# Designing a nanobody against a PaaI family thioesterase

The target is a PaaI family thioesterase from Alcaligenaceae: MTDVPETPINMPNHDRPDVEAALAAAGWRRLNGGTFMNHIGPLWTTKDEADWRYGLQADARHLNPAGQVHGGVLQTLIDHVLSLVAWRAVDRRACITLHTDSQFLSGVSSGEFIEAHATETHRTRGMIFMRGSLAVGTRPVLHAQGIFKILSDRNGDNARHITPSV

The starting nanobody, numbered sequentially rather than by an antibody scheme: QVQLQESGGGSVQAGGSLRLSCVASGSISDFELVDWYRQAPGKQRELVAGIDSDGITDYGDFVKGRFTISRDNAKNTVYLQMDSLKPEDTAVYYCAARFSAFPASRDVYWGHGTQVTVSS

In silico complex, binder last:
Amino acid sequence: MTDVPETPINMPNHDRPDVEAALAAAGWRRLNGGTFMNHIGPLWTTKDEADWRYGLQADARHLNPAGQVHGGVLQTLIDHVLSLVAWRAVDRRACITLHTDSQFLSGVSSGEFIEAHATETHRTRGMIFMRGSLAVGTRPVLHAQGIFKILSDRNGDNARHITPSV
Amino acid sequence: QVQLQESGGGSVQAGGSLRLSCVASGSISDFELVDWYRQAPGKQRELVAGIDSDGITDYGDFVKGRFTISRDNAKNTVYLQMDSLKPEDTAVYYCAARFSAFPASRDVYWGHGTQVTVSS
Repeated sequence: MTDVPETPINMPNHDRPDVEAALAAAGWRRLNGGTFMNHIGPLWTTKDEADWRYGLQADARHLNPAGQVHGGVLQTLIDHVLSLVAWRAVDRRACITLHTDSQFLSGVSSGEFIEAHATETHRTRGMIFMRGSLAVGTRPVLHAQGIFKILSDRNGDNARHITPSV
Repeated sequence: QVQLQESGGGSVQAGGSLRLSCVASGSISDFELVDWYRQAPGKQRELVAGIDSDGITDYGDFVKGRFTISRDNAKNTVYLQMDSLKPEDTAVYYCAARFSAFPASRDVYWGHGTQVTVSS
């Protein structure tokens, strides 16, 4: 007898092998963004030289009752991407959001691929400042900025395997 | 329950090469990202190289093409090939692994480190 994990799915299946094959052929790959992001994901990523790009394939799971991608989904996407780029810029030291601000510019329909980009604008010892955007092709969807706290990695319990620094 | 163990460190002359290995006791393919870090005495730990589950790599600026990160999923091993070594590369090198690219997480699995010493 098989103990089947309970995923009683009565929502539209978001597995799209044709879409995933097209994204892979265009150089995108899945990124494991962790629990919540994976739930609305997968998040897609690609790297062009030193420039990381990210994206989300919109589907029926993401829609508000008017048939447009929910603003909360867009905000989740840009918050994750701003923090991802910040995190990569600080040698993957943990970053937590202190502030984000977004301007919603246009809607997104199911089936569209939302491309996200972020860049560092300023850095202090303990904070990193970011700017980012969402677009579908050339159509702007959202602009944002954010401030992130850079956490120390030696004073946490999670660093129990780290040898002492000198 | 994944444990990481580094090996391959040692002493070399400037201009020499070393290959570091990071072996996982579980499945290394389950990690989104595996990185090499280094820390020299009196300095902060810095990222050397990273490789994701699909083999996409990135490198710290100081590497300048001298090091190559790679992975062998069948052996649960990530390698760091270090060529053209310089005395400033002297440090303890650490392997680190993460299950996800979640920037607020401090859940990182670290190895114990392996010493690299480059003499002039």

All structures and binding outcomes here are computed predictions, not laboratory measurements.

## Position 58 in CDR2

Carrying Asp58Tyr, the first candidate is probably a far weaker binder than its parent, the starting design. The aspartate forms a salt bridge with target Arg92, whereas tyrosine only rests against that arginine. Hydrogen bonds to target Asp91, Arg92 and His80 also disappear elsewhere, and new contacts with target Arg29 and His80 do not compensate. The negative charge seems to matter, and Asp58 stays.

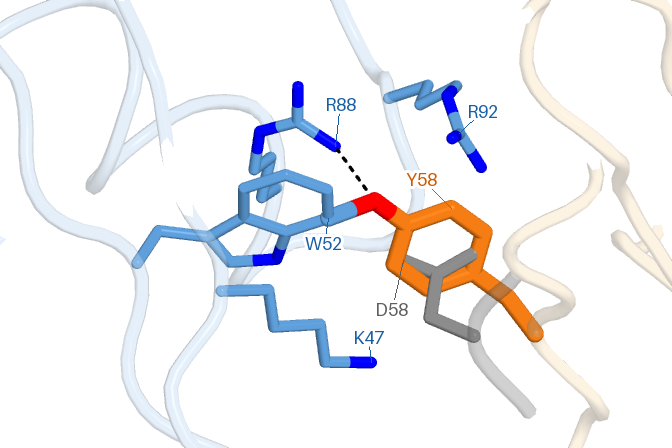
Asp58Tyr, with the old side chain in gray, the new one in orange, and target Lys47, Trp52, Arg88 and Arg92 in blue. Here and below, any dashes link polar atoms that lie close in one sampled model; the text goes by what most predictions agree on, which may be fewer bonds.

## Beside target Asn32 and Arg29

Predicted binding of the target improves after Phe99Met, and this candidate becomes the parent. Both residues at this CDR3 position hydrogen-bond to target Asn32 through their backbone. Methionine is slimmer and more flexible than phenylalanine, but the unchanged contacts do not explain the gain.

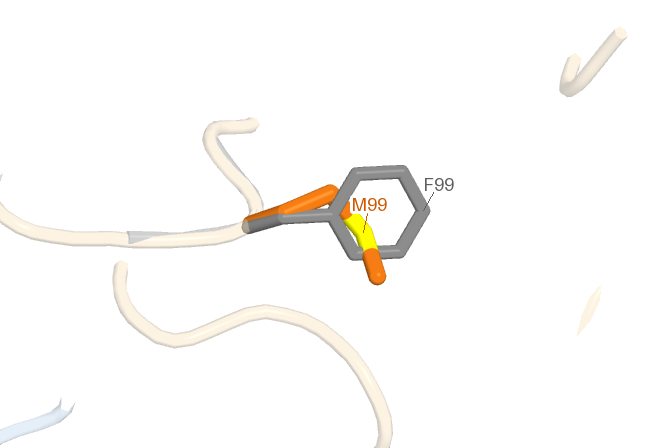
Phe99Met, with no target residue close enough to be drawn.

With Asp54Gly in place, binding is predicted to be stronger than for the parent. This CDR2 aspartate lies against target Arg29 and forms a salt bridge with it, while glycine hardly reaches it. No new contact accounts for the improvement, though that salt bridge appears dispensable. Gly54 joins Met99 in the parent.

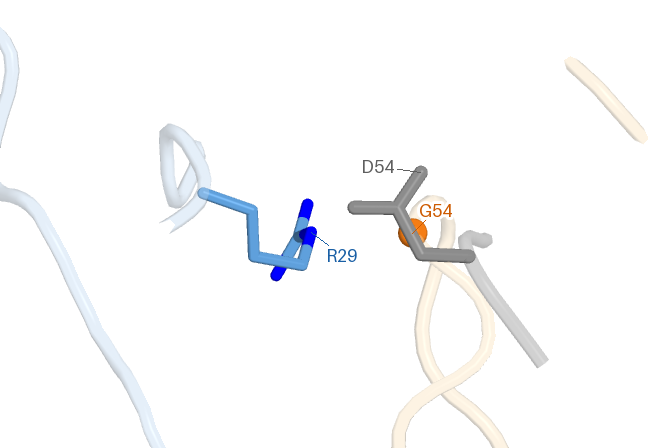
Asp54Gly beside target Arg29.

## Around target Arg92 and Cys95

For the Arg98Glu candidate, the computed strength of binding shrinks. Arg98, in CDR3, sits close to target Arg92, so reversing its charge might seem helpful. But it also leans on target Trp87 and Arg92 and hydrogen-bonds to the latter's backbone. Glutamate gives up all of this to pair with target Arg154, and binder Tyr37 loses its hydrogen bond to target Asp91. Arginine's contacts apparently outweigh the repulsion, and it stays.

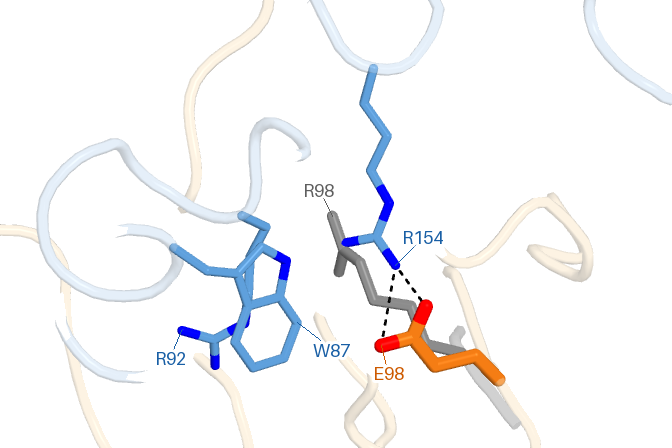
Arg98Glu with target Trp87, Arg92 and Arg154.

The predicted outcome of Ala104Ser for engagement of the target is essentially no change. This CDR3 alanine makes a backbone-to-backbone hydrogen bond with target Cys95. Serine instead touches the neighboring Ile96, while binder Glu32 loses a hydrogen bond to target Asn32. The exchange brings no clear benefit, so the parent keeps alanine.

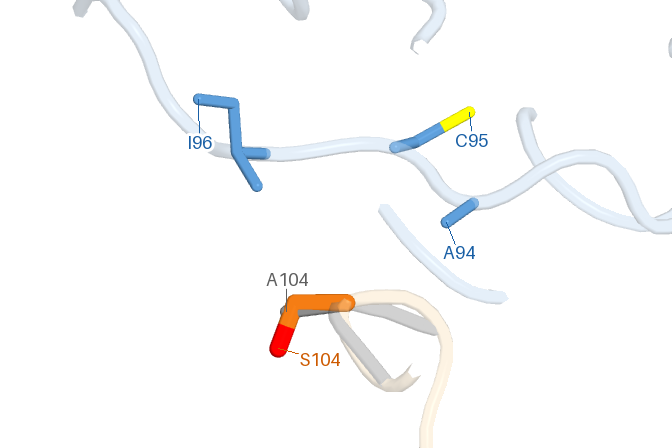
Ala104Ser alongside target Ala94, Cys95 and Ile96.

Modeling suggests that, upon Gly50Lys, the binder loses much of its affinity for the target. Gly50, in CDR2, has no consistent target contact, and the lysine candidate cannot be placed reliably, so there are no new contacts to interpret. A long, positive side chain may simply be hard to accommodate here. Glycine stays.

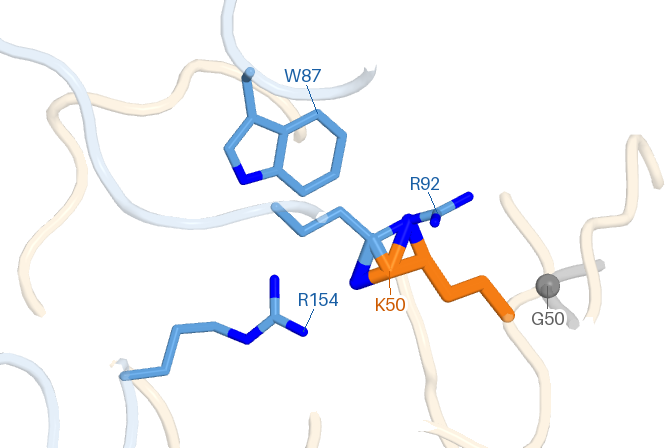
Gly50Lys with target Trp87, Arg92 and Arg154.

## The surface around target Leu31

Carrying Ala101Leu, the nanobody probably binds no differently from the parent. The CDR3 alanine touches target Leu31 and Trp87, and its backbone hydrogen-bonds to target Asn32 and His80. Leucine keeps these contacts and reaches target Leu84 too, but the binder shifts, rearranging its contacts around target Arg88, Asp91 and Arg92. Gains and losses seem to cancel, and the replacement is not kept.

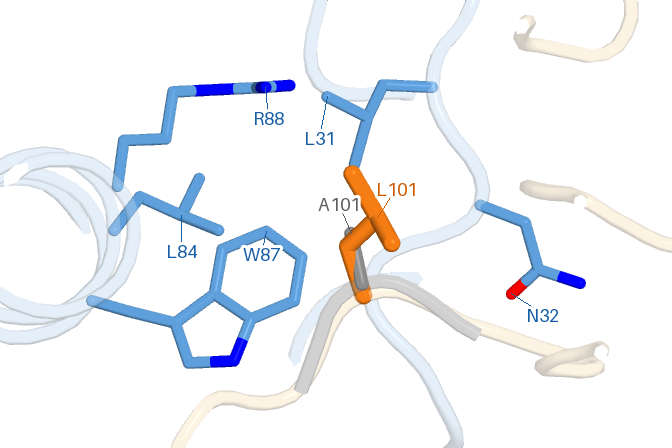
Ala101Leu among target Leu31, Asn32, Leu84, Trp87 and Arg88.

After Asp52Tyr, modeled binding of the target improves. This CDR2 position trades a salt bridge with target Arg29 for packing against target Leu31 and Trp52 and a hydrogen bond to target Arg92. Tyrosine plausibly suits the spot because its ring covers nonpolar surface while its hydroxyl can take a polar partner.

The binder also shifts, bringing its Leu47, Ile56 and Asp58 against target Arg92, Thr45 and Arg88, respectively, while its Glu32 loses a salt bridge with target Arg29. The parent now carries Tyr52, Gly54 and Met99.

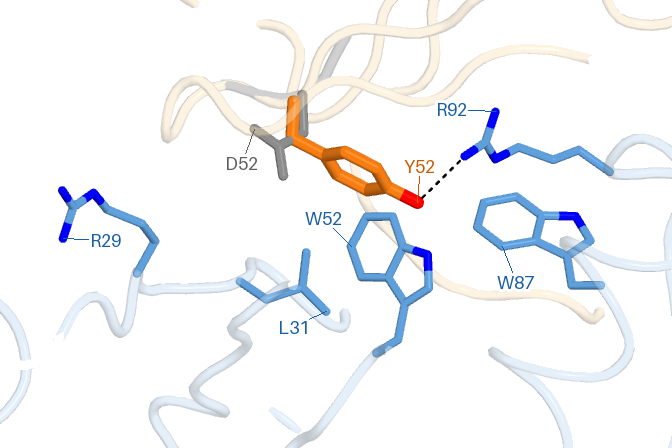
Asp52Tyr with target Arg29, Leu31, Trp52, Trp87 and Arg92.

## Facing target Trp87 and Arg92

With Arg98Gln in place, binding is expected to be far weaker than for the parent. Glutamine still touches target Trp87, but loses arginine's packing and hydrogen bond with target Arg92. The binder moves, and its framework residues Tyr37 and Leu47 give up contacts with target Asp91. Since both glutamate and glutamine fall short, arginine's reach and hydrogen bonding probably matter here. The parent is unchanged.

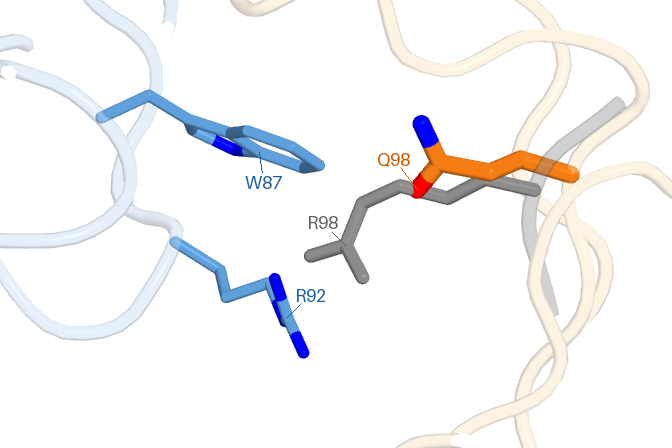
Arg98Gln facing target Trp87 and Arg92.

For the Leu33Tyr candidate, predicted binding strength shrinks sharply. Leu33, in CDR1, nestles against target Trp87 and Arg92. Tyrosine keeps both partners and adds target Leu31 and Arg88, with a hydrogen bond to the latter. However, binder Tyr52 and Leu47 lose contacts with target Arg92, and binder Asp58 no longer lies against target Arg88. The larger ring seems to make its contacts at its neighbors' expense, and it is dropped.

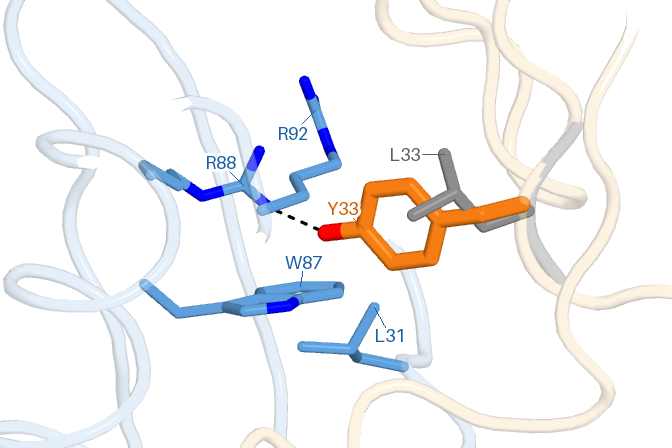
Leu33Tyr among target Leu31, Trp87, Arg88 and Arg92.

The computed outcome of Leu33Asp is a large loss of binding. Aspartate gains a salt bridge with target Arg92 but surrenders leucine's packing against both that residue and target Trp87. Together with the tyrosine result, this suggests that the position needs a nonpolar side chain of moderate size. Leucine remains.

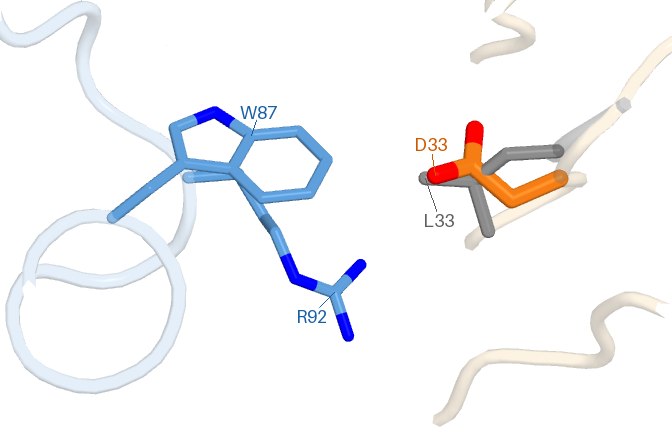
Leu33Asp facing target Trp87 and Arg92.

## The target's C-terminal tail

Modeling suggests that the binder retains its affinity upon Tyr109Asn. The tyrosine, at the end of CDR3, rests on target Pro164, while the smaller asparagine finds no lasting partner. That ring contact appears to contribute little, but removing it gains nothing, so the parent stands.

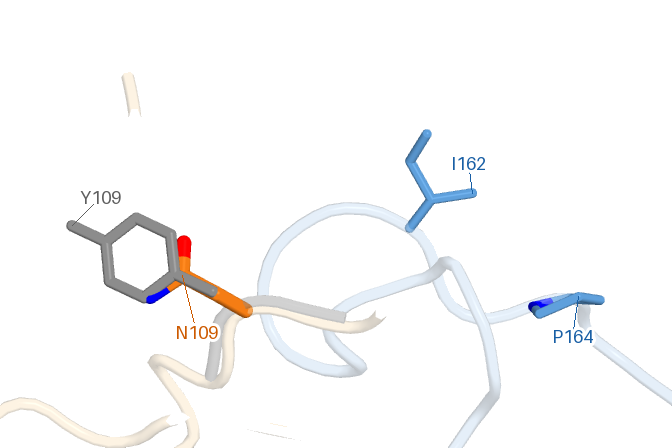
Tyr109Asn near target Ile162 and Pro164.

Carrying Tyr109Gln, the candidate is probably about as strong a binder as the parent. Glutamine touches target Ile162 instead of Pro164, and binder Arg106 picks up a contact with target Arg154. Position 109 looks tolerant, and tyrosine is carried forward.

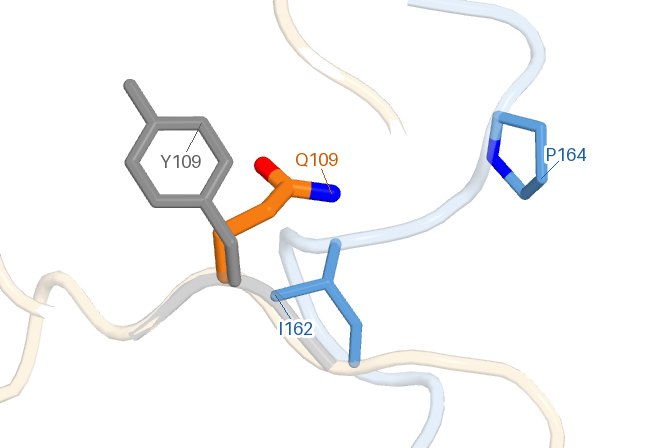
Tyr109Gln near target Ile162 and Pro164.

## The backbone contact with target Lys47

Predicted binding remains comparable after Thr57Ile. This CDR2 residue hydrogen-bonds to target Lys47 through its backbone, which isoleucine does too, and that may be why the side chain matters little. Binder Leu47 loses touch with target Arg92 at no evident cost. The parent keeps threonine.

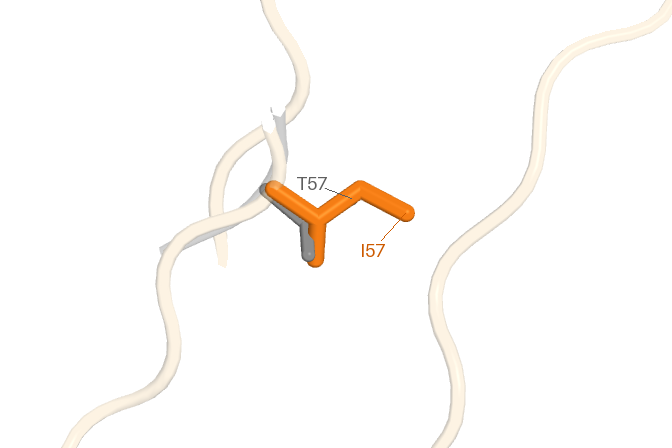
Thr57Ile, with no target residue near enough to be shown.

## CDR3 along target Leu31 and Asn32

With Ser100Gly in place, modeled binding is weaker than for the parent. Serine sits against target Asn32, which glycine only grazes. Binder Phe102 now contacts target Asn32 and Gly33, but binder Ala101 loses its hydrogen bond to target His80, and some packing against target Arg88 and Arg92 goes too. Glycine may leave the loop too loose, and serine stays.

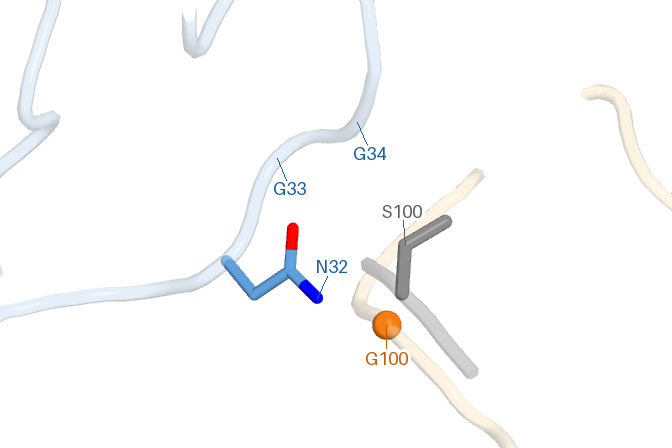
Ser100Gly beside target Asn32, Gly33 and Gly34.

For Ala101Leu, now made in the parent containing Tyr52, the expected strength of binding shrinks. Leucine preserves alanine's backbone hydrogen bonds and its contact with target Leu31, and adds target Leu84 and Trp87. Despite further new contacts elsewhere, binder Tyr37 and Leu47 lose their hold on target Asp91, which may be the greater cost. A replacement that is neutral in one parent can thus be unfavorable in another. Alanine is retained.

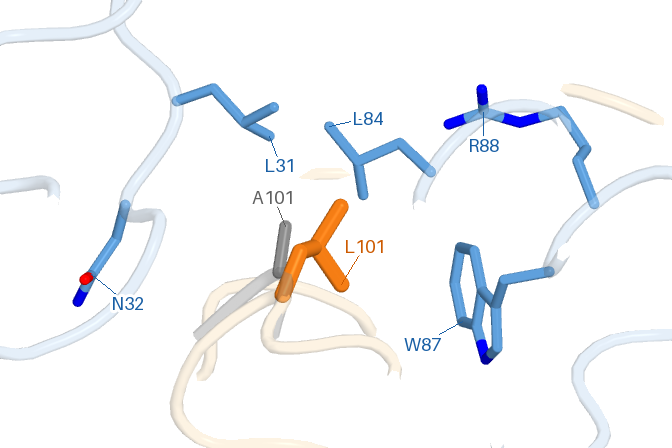
Ala101Leu with target Leu31, Asn32, Leu84, Trp87 and Arg88.

## The whole interface

The best design overall combines Asp52Tyr, Asp54Gly and Phe99Met. It is predicted to bind far better than the starting nanobody, with a confidently modeled interface.

Its sequence: QVQLQESGGGSVQAGGSLRLSCVASGSISDFELVDWYRQAPGKQRELVAGIYSGGITDYGDFVKGRFTISRDNAKNTVYLQMDSLKPEDTAVYYCAARMSAFPASRDVYWGHGTQVTVSS

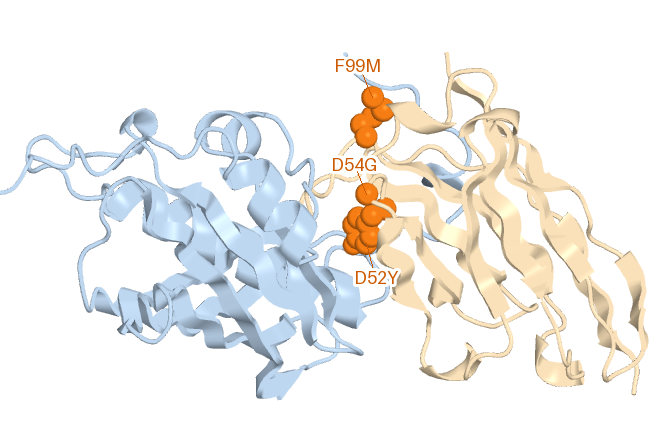
The final complex, with the target in pale blue, the binder in pale orange, and side chains that differ from the start as orange spheres.

The predictions favor a binder that surrounds target Arg92 and covers the nonpolar surface nearby. On the binder, that means a medium-sized hydrophobic residue at 33 and arginine at 98, both against target Trp87 and Arg92, a negative charge at 58, and tyrosine at 52 to reach target Leu31 and Trp52. Binder Asp35 adds a salt bridge to target Arg92, and framework Tyr37 and Leu47 hold target Asp91, although no candidate tests these directly.

In CDR3, which makes many contacts through its backbone, the predictions prefer methionine to phenylalanine at 99, serine to glycine at 100 and, once Tyr52 is present, alanine to leucine at 101. Glycine is favored at binder positions 50 and 54, while 57, 104 and 109 tolerate the replacements tried. Salt bridges to target Arg29 appear expendable. The changes to avoid, on these predictions, are lysine at 50, a bulky ring or an acid at 33, and replacements that gain local contacts while unsettling the network around target Asp91 and Arg92.